Mutating a nanobody against a GOLD domain-containing protein

The target was a GOLD domain-containing protein from Flavobacteriaceae.

Target sequence: MKKVQFFSLFISLILLSCSNSNDEAENCLDYKHAFITAVNVEPMTVNMNEDLPIDLSYFIENSCGSFYTFDVNRNNKTYEIKVKAKYEGCQCNEIAGNLETTYHFRSPESGIYTLNFYTSASEFVTKVVYVE

Starting nanobody, numbered sequentially along the chain: QVQLVESGGGLAQAGGSLRLSCAASGRTFGVPLTAWFRQPPGKEREFVAAGYLLIDITYYADSVKGRFTISRDNAKNTVYLQMNSLKPEDTAVYYCAAARFPRSLEPSYFDYWGQGTQVTVSS

Predicted complex (target, then binder):
Amino acid sequence: MKKVQFFSLFISLILLSCSNSNDEAENCLDYKHAFITAVNVEPMTVNMNEDLPIDLSYFIENSCGSFYTFDVNRNNKTYEIKVKAKYEGCQCNEIAGNLETTYHFRSPESGIYTLNFYTSASEFVTKVVYVE
Amino acid sequence: QVQLVESGGGLAQAGGSLRLSCAASGRTFGVPLTAWFRQPPGKEREFVAAGYLLIDITYYADSVKGRFTISRDNAKNTVYLQMNSLKPEDTAVYYCAAARFPRSLEPSYFDYWGQGTQVTVSS
């Protein structure tokens, strides 16, 4: 069918332009830690293996930013929690924004947990979770 | 829900200073951005200043830049507007507002509003 071949050819031409756009996308793709702008830091008590969803928001520098992952470093019962944002595209509005995501905390081991949510490279706010 | 209460308004002389306070109660930690708006007599509400609760990012309207400073005391759940070098055109009702999902500094993006405090600057 010529329509399918035209689609393949157009997709190939778009992919060649997007190969230049793929090269541009590789050149216009970045990952950065995003500072947490709001999180509920009230201490909580949960049961072992109970899921505790913790809603939070984070800062994006421009319109190309979105959630990528949590970057978590754990030492015993202390968690250092950062948001990593993904910036895709070469033409981004310089309008800063604020997006939401959810960190899911769960532990099979009782104890007192310290969750440090990073609001800058070196600053954080602490949520204490009692696991029983 | 968040309740916002402004205070510190009043009468000032041109060139003088006032400090406005916005006291917040309720679930304030889930609200990343607080702003000041003002409504001059016979005019529409306009943006003045905004600041994030947990990060050091602030915005100012061009008309107040260098004269007004937004700050916060998170222990008291209070945001301040220090207004220096006051001019008669700063006369307005000043509103504190808070946004859960700040994408713009337009009033329609703000979810919570105080009742307003009058600032009058005489020549």

All structures and changes in binding described here were predicted by computation, not measured.

The first design changed the binder's F to Y at position 29, in CDR1, and Y to N at position 52, in CDR2. In short, predicted binding was far worse than at the start. F29 had rested against target V39, N40 and E42, and Y52 against target T37 and F59. The variant could not be placed reliably on the target. Losing the ring at position 52 was a plausible cause, but neither mutation was tested alone.

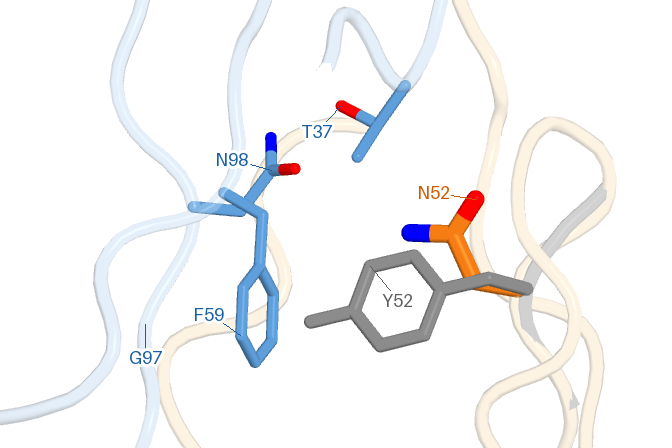
Y to N at position 52, overlaid on the earlier pose, with the old side chain gray, the new one orange, and target T37, F59, G97 and N98 blue. In every panel, a dashed line is a polar contact in that particular model; only those that persist from model to model count as bonds in the text.

The second design changed L to F at position 54, in CDR2. It seemed from the prediction to bind less strongly than the starting nanobody. The leucine had nestled among target T37, A38, T119 and V125. Phenylalanine kept the position hydrophobic but yielded no dependable model of the complex, suggesting that a larger, rigid ring fitted this patch poorly.

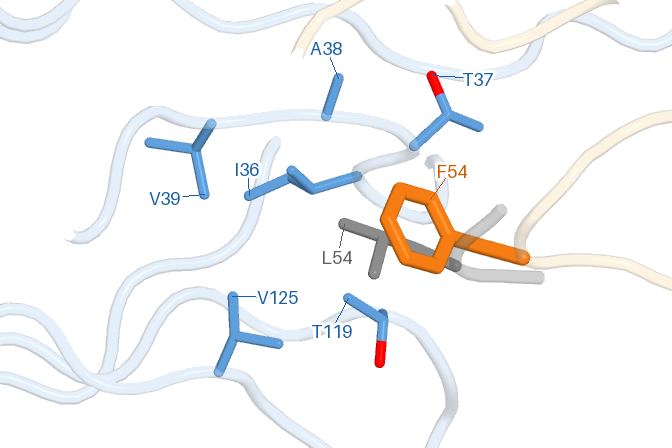
L to F at position 54, near target T37, A38, T119 and V125.

The third design changed Y to F at position 52. With this mutation, the modelled interaction was weakened. Phenylalanine retained the ring that had lain against target T37 and F59 and lacked only the hydroxyl, yet the binder's placement became uncertain. No hydrogen bond from Y52 to the target had been seen, so the contacts did not explain the hydroxyl's apparent value.

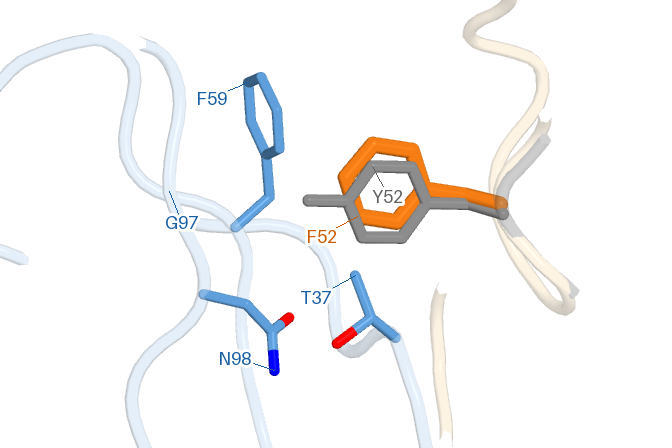
Y to F at position 52, near target T37, F59, G97 and N98.

The fourth design changed P to E at position 32, in CDR1, and L to K at position 54. Predicted affinity fell sharply. Both original residues had touched target T37 and A38, with P32 also reaching target N98. No convincing bound arrangement emerged. Burying a charge means stripping away its water, a cost that either new side chain might have incurred.

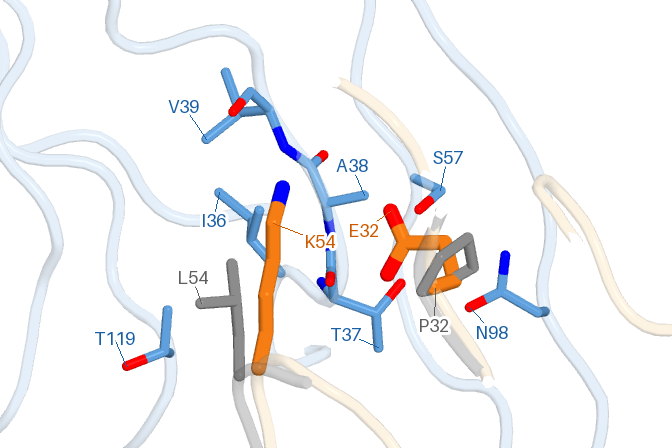
P to E at position 32 and L to K at position 54, overlaid on the earlier pose near target T37, A38, N98 and T119.

The fifth design changed G to R at position 30, in CDR1, and Y to E at position 52. The computed change in binding was a large decrease. G30 had only grazed target A38, while Y52 had covered target T37 and F59. Arginine may have crowded the loop, or glutamate may have been a poor substitute for the ring; the model was too uncertain to say.

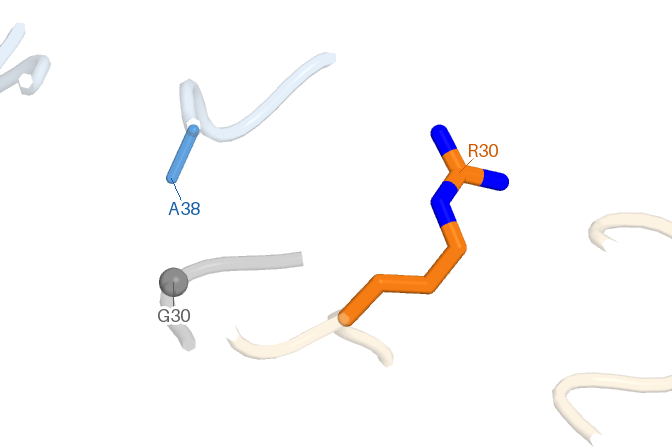
G to R at position 30, overlaid on the earlier pose near target A38.

The sixth design, again built on the starting nanobody, changed P to A at position 32. Put briefly, binding was predicted to improve, and this became the best design so far. Proline had contacted target T37, A38 and N98, whereas alanine kept only T37, and binder L54 lost target A38. However, binder R27 gained a salt bridge with target E42, while binder F29 and F101 reached target V41 and S57, respectively. Removing proline's backbone constraint may have let the loops settle more favorably.

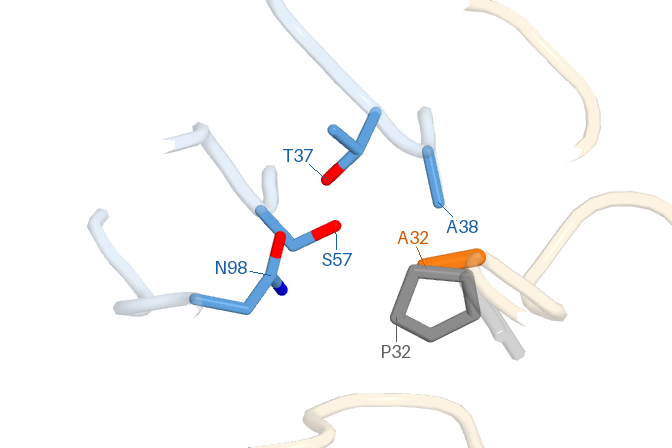
P to A at position 32, near target T37, A38, S57 and N98.

The seventh design kept A32 and changed L to E at position 54. The model suggested that it bound far less strongly than the best design so far. Leucine had leaned on target T37, T119 and V125, and no reliable complex was found with glutamate. These uncharged neighbors probably offered little compensation for burying a carboxylate.

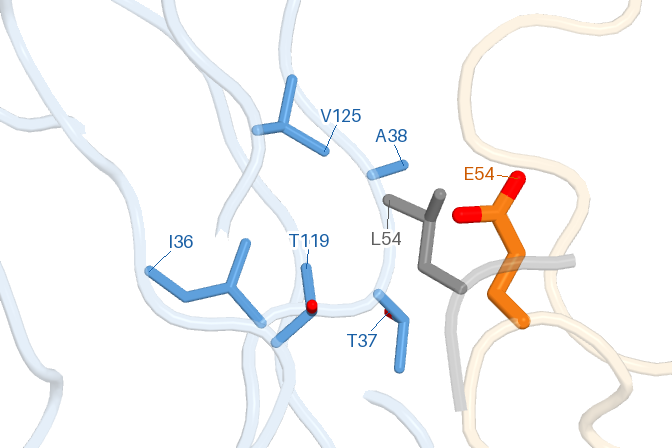
L to E at position 54, near target T37, T119 and V125.

The eighth design changed A to Y at position 32 and Y to F at position 52. Together, these mutations severely undermined the predicted interaction. Both positions had touched target T37, and their new contacts could not be established. Since F52 alone had caused a milder setback in the starting nanobody, the bulky tyrosine at position 32 may have added to the damage.

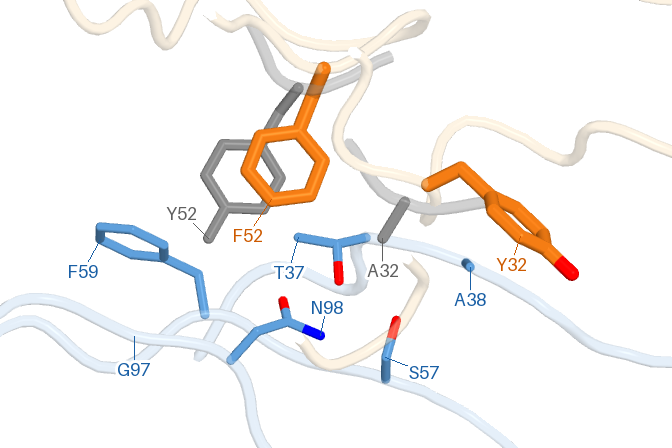
A to Y at position 32 and Y to F at position 52, overlaid on the earlier pose near target T37, A38 and F59.

The ninth design changed L to V at position 54. Expected affinity dropped steeply. Valine is hydrophobic like leucine, but shorter and branched closer to the backbone, so it may have failed to span target T37, T119 and V125. Although there was no trustworthy structure to confirm this, the result suggested that shape mattered as well as hydrophobicity.

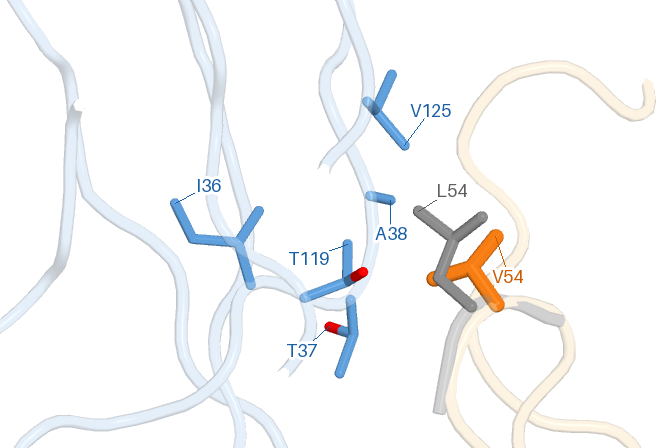
L to V at position 54, near target T37, T119 and V125.

The tenth design changed T to M at position 34, in CDR1, and P to F at position 102, in CDR3. The calculation showed an increase in binding, and both mutations were carried forward. Position 34 made no lasting target contact before or after. F102 preserved proline's backbone-to-backbone hydrogen bond with target N98 and traded packing against that residue for another hydrogen bond from its own backbone. Unlike proline, phenylalanine has a backbone NH to donate, which might explain the gain, although an indirect effect of M34 remained possible.

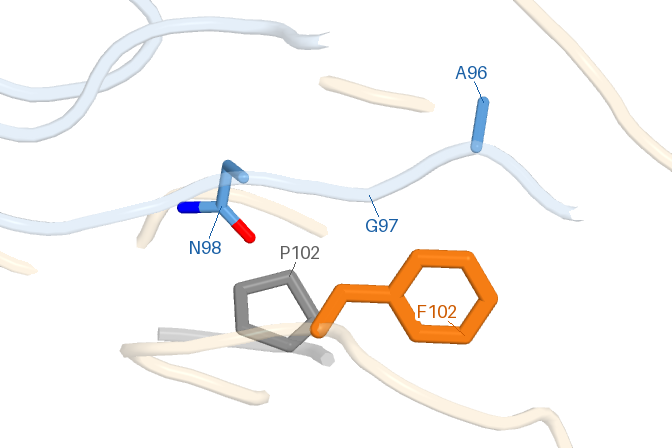
P to F at position 102, near target A96, G97 and N98.

The eleventh design changed R to H at position 100 and R to F at position 103, both in CDR3. The upshot was weaker predicted binding, so neither was kept. The backbone of R100 had hydrogen-bonded to target N98, whereas H100 merely brushed target S57 and N98. R103 had skimmed target I95, and F103 settled against target L99. Binder F102 also lost a hydrogen bond to target N98, so the new hydrophobic contact apparently did not repay the lost polar ones.

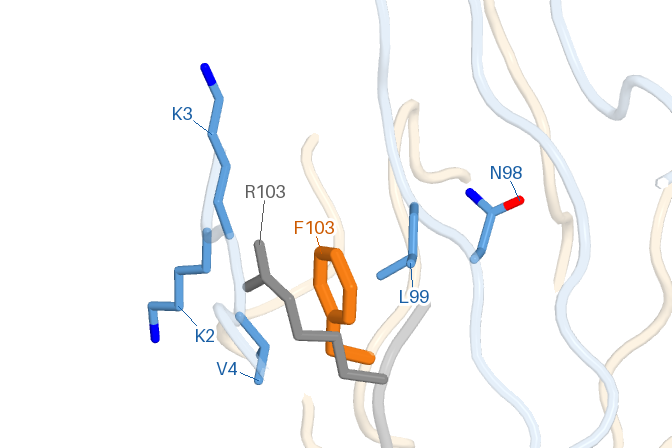
R to F at position 103, near target K2, K3, V4, N98 and L99.

The twelfth design changed Y to H at position 52. It appeared in the model to bind much more weakly than the best design so far. Tyrosine by then lay against target T37, F59 and N98, and with histidine the binding position was unresolved. A smaller, more polar ring presumably could not reproduce tyrosine's fit.

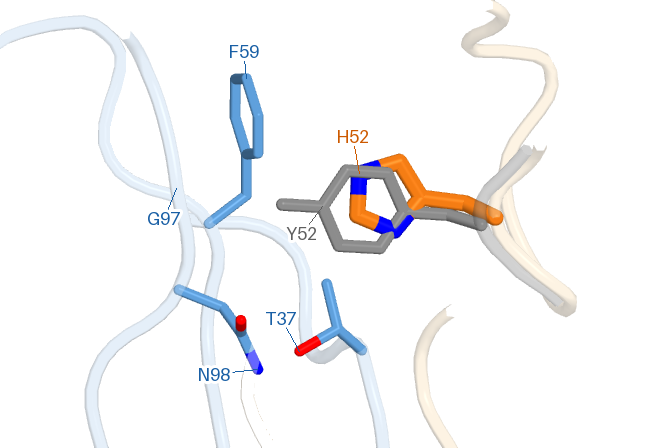
Y to H at position 52, overlaid on the earlier pose near target T37, F59 and N98.

The thirteenth design changed F to S at position 29 and V to T at position 31, both in CDR1. The pair left the predicted strength of the interaction about the same and was not retained. Serine exchanged the ring's contacts with target N40, V41 and E42 for a hydrogen bond to E42. Position 31 stayed at the fringe of target T37 and A38, and binder F102 lost its backbone pairing with target N98. The new hydrogen bond may have offset the losses.

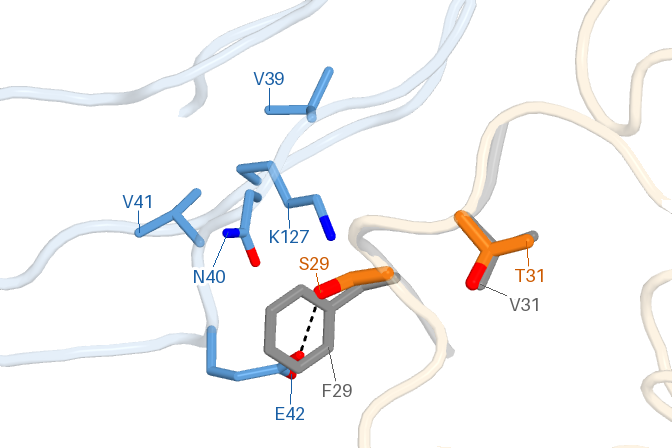
F to S at position 29 and V to T at position 31, with target V39, N40, V41 and E42.

The fourteenth design changed L to T at position 54. Modelled affinity went far down. Leucine had contacted target T37 and T119, and the variant had no well-defined placement. Threonine shares valine's short, branched shape and adds a hydroxyl, so it probably lacked both the reach and the hydrophobic surface of leucine.

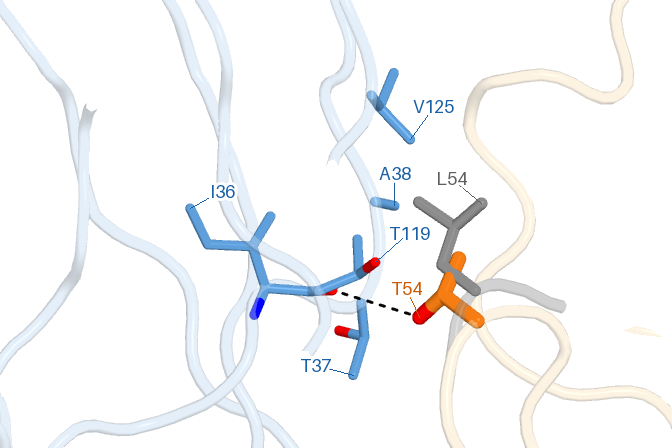
L to T at position 54, near target T37, T119 and V125.

The fifteenth design changed A to T at position 32 and F to K at position 101, in CDR3. The predicted effect was an increase in binding, making this the best design so far. Where alanine had rested on target T37, threonine lightly touched target T37, A38, S57 and N98. K101 lay against target E100, as phenylalanine had, and binder R103 gained a salt bridge with that glutamate. Binder F102 exchanged its hydrogen bonds with target N98 for packing. Extra positive charge beside an acidic residue plausibly helped, but the two mutations' contributions were not separated.

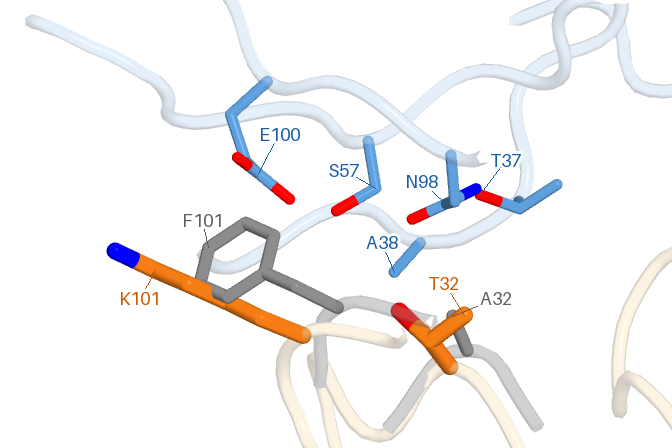
A to T at position 32 and F to K at position 101, near target T37, S57, N98 and E100.

The sixteenth design changed A to V at position 99, in CDR3. This mutation reinforced the modelled interaction and was carried forward. Neither residue made steady contact with the target, but binder R103 gained a hydrogen bond to the backbone of target N98. Valine may have acted indirectly, by supporting a useful shape of the loop.

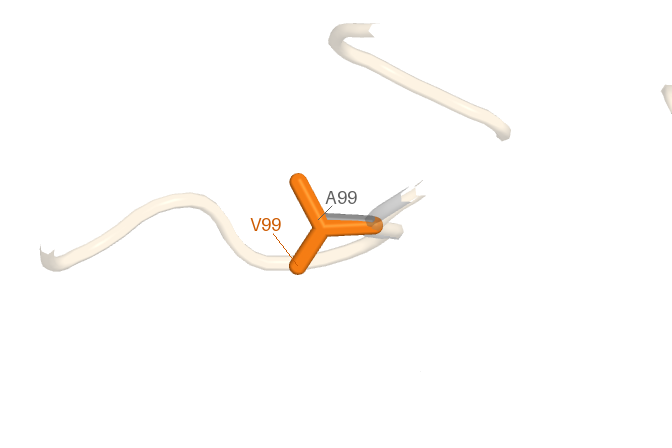
A to V at position 99, with the earlier binder overlaid on the new pose and no target residue close enough to draw.

The seventeenth design changed S to P at position 104, in CDR3. It was expected to bind far less strongly than the best design so far. Neither residue engaged the target consistently. Although binder K101 gained a salt bridge with target E100, binder R103 lost both its own bridge and its hydrogen bond to target N98, and binder F29 lost target V41. Proline's restricted backbone probably displaced the neighboring arginine.

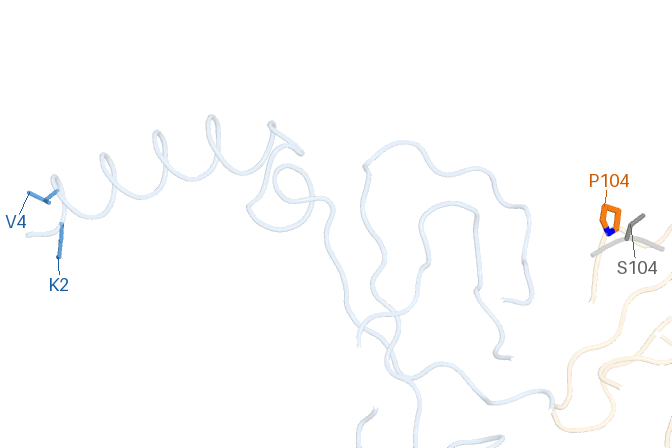
S to P at position 104, with target K2 and V4.

The eighteenth design changed I to V at position 57, in CDR2. Predicted affinity stayed roughly level, and isoleucine was retained. Valine still reached target F59, suggesting that the extra carbon was dispensable. Binder R103 lost its hydrogen bond to the backbone of target N98 without an evident penalty.

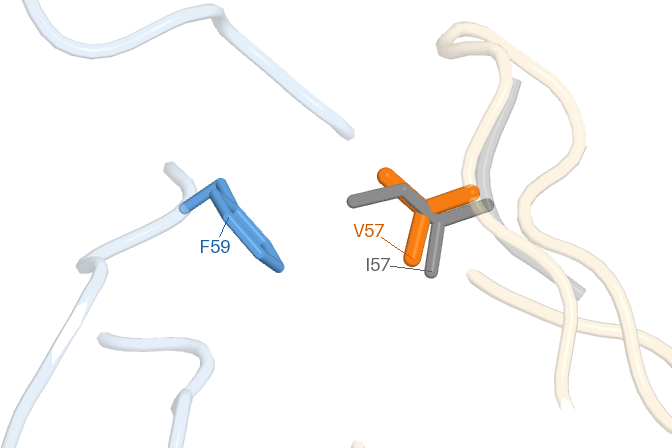
I to V at position 57, near target F59.

The best design overall was the sixteenth, predicted to bind far better than the starting nanobody. Its net mutations were P to T at position 32, T to M at position 34, A to V at position 99, F to K at position 101 and P to F at position 102.

Final sequence: QVQLVESGGGLAQAGGSLRLSCAASGRTFGVTLMAWFRQPPGKEREFVAAGYLLIDITYYADSVKGRFTISRDNAKNTVYLQMNSLKPEDTAVYYCAAVRKFRSLEPSYFDYWGQGTQVTVSS

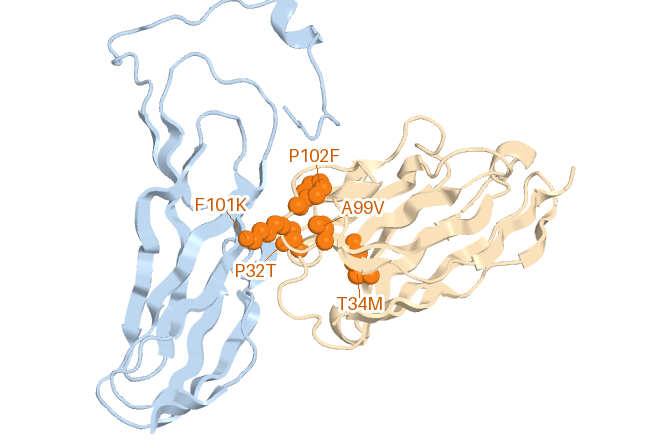
The final complex, with the target pale blue, the binder pale orange and side chains that differ from the start as orange spheres.

Against this target, the predictions favored a closely fitted, largely hydrophobic CDR2. Binder Y52 and I55 covered target T37 and F59, binder L54 met target T37, T119 and V125, and position 57 accepted either isoleucine or valine. Every design that replaced Y52 or L54 fared worse, even with conservative substitutions. In CDR1, the predictions favored a small residue at position 32, alanine or threonine, with binder R27 paired to target E42. Position 29 appeared able to use either aromatic packing or a hydrogen bond.

In CDR3, they favored valine at position 99, F102 against target N98, and positive K101 and R103 beside target E100, although F102 and K101 each arrived with a second mutation. Besides replacing Y52 or L54, the clearest change to avoid was proline at position 104. On the weaker evidence of paired mutations, the predictions also disfavored a bulky or charged residue at position 32 and the joint loss of the binder's arginines at positions 100 and 103.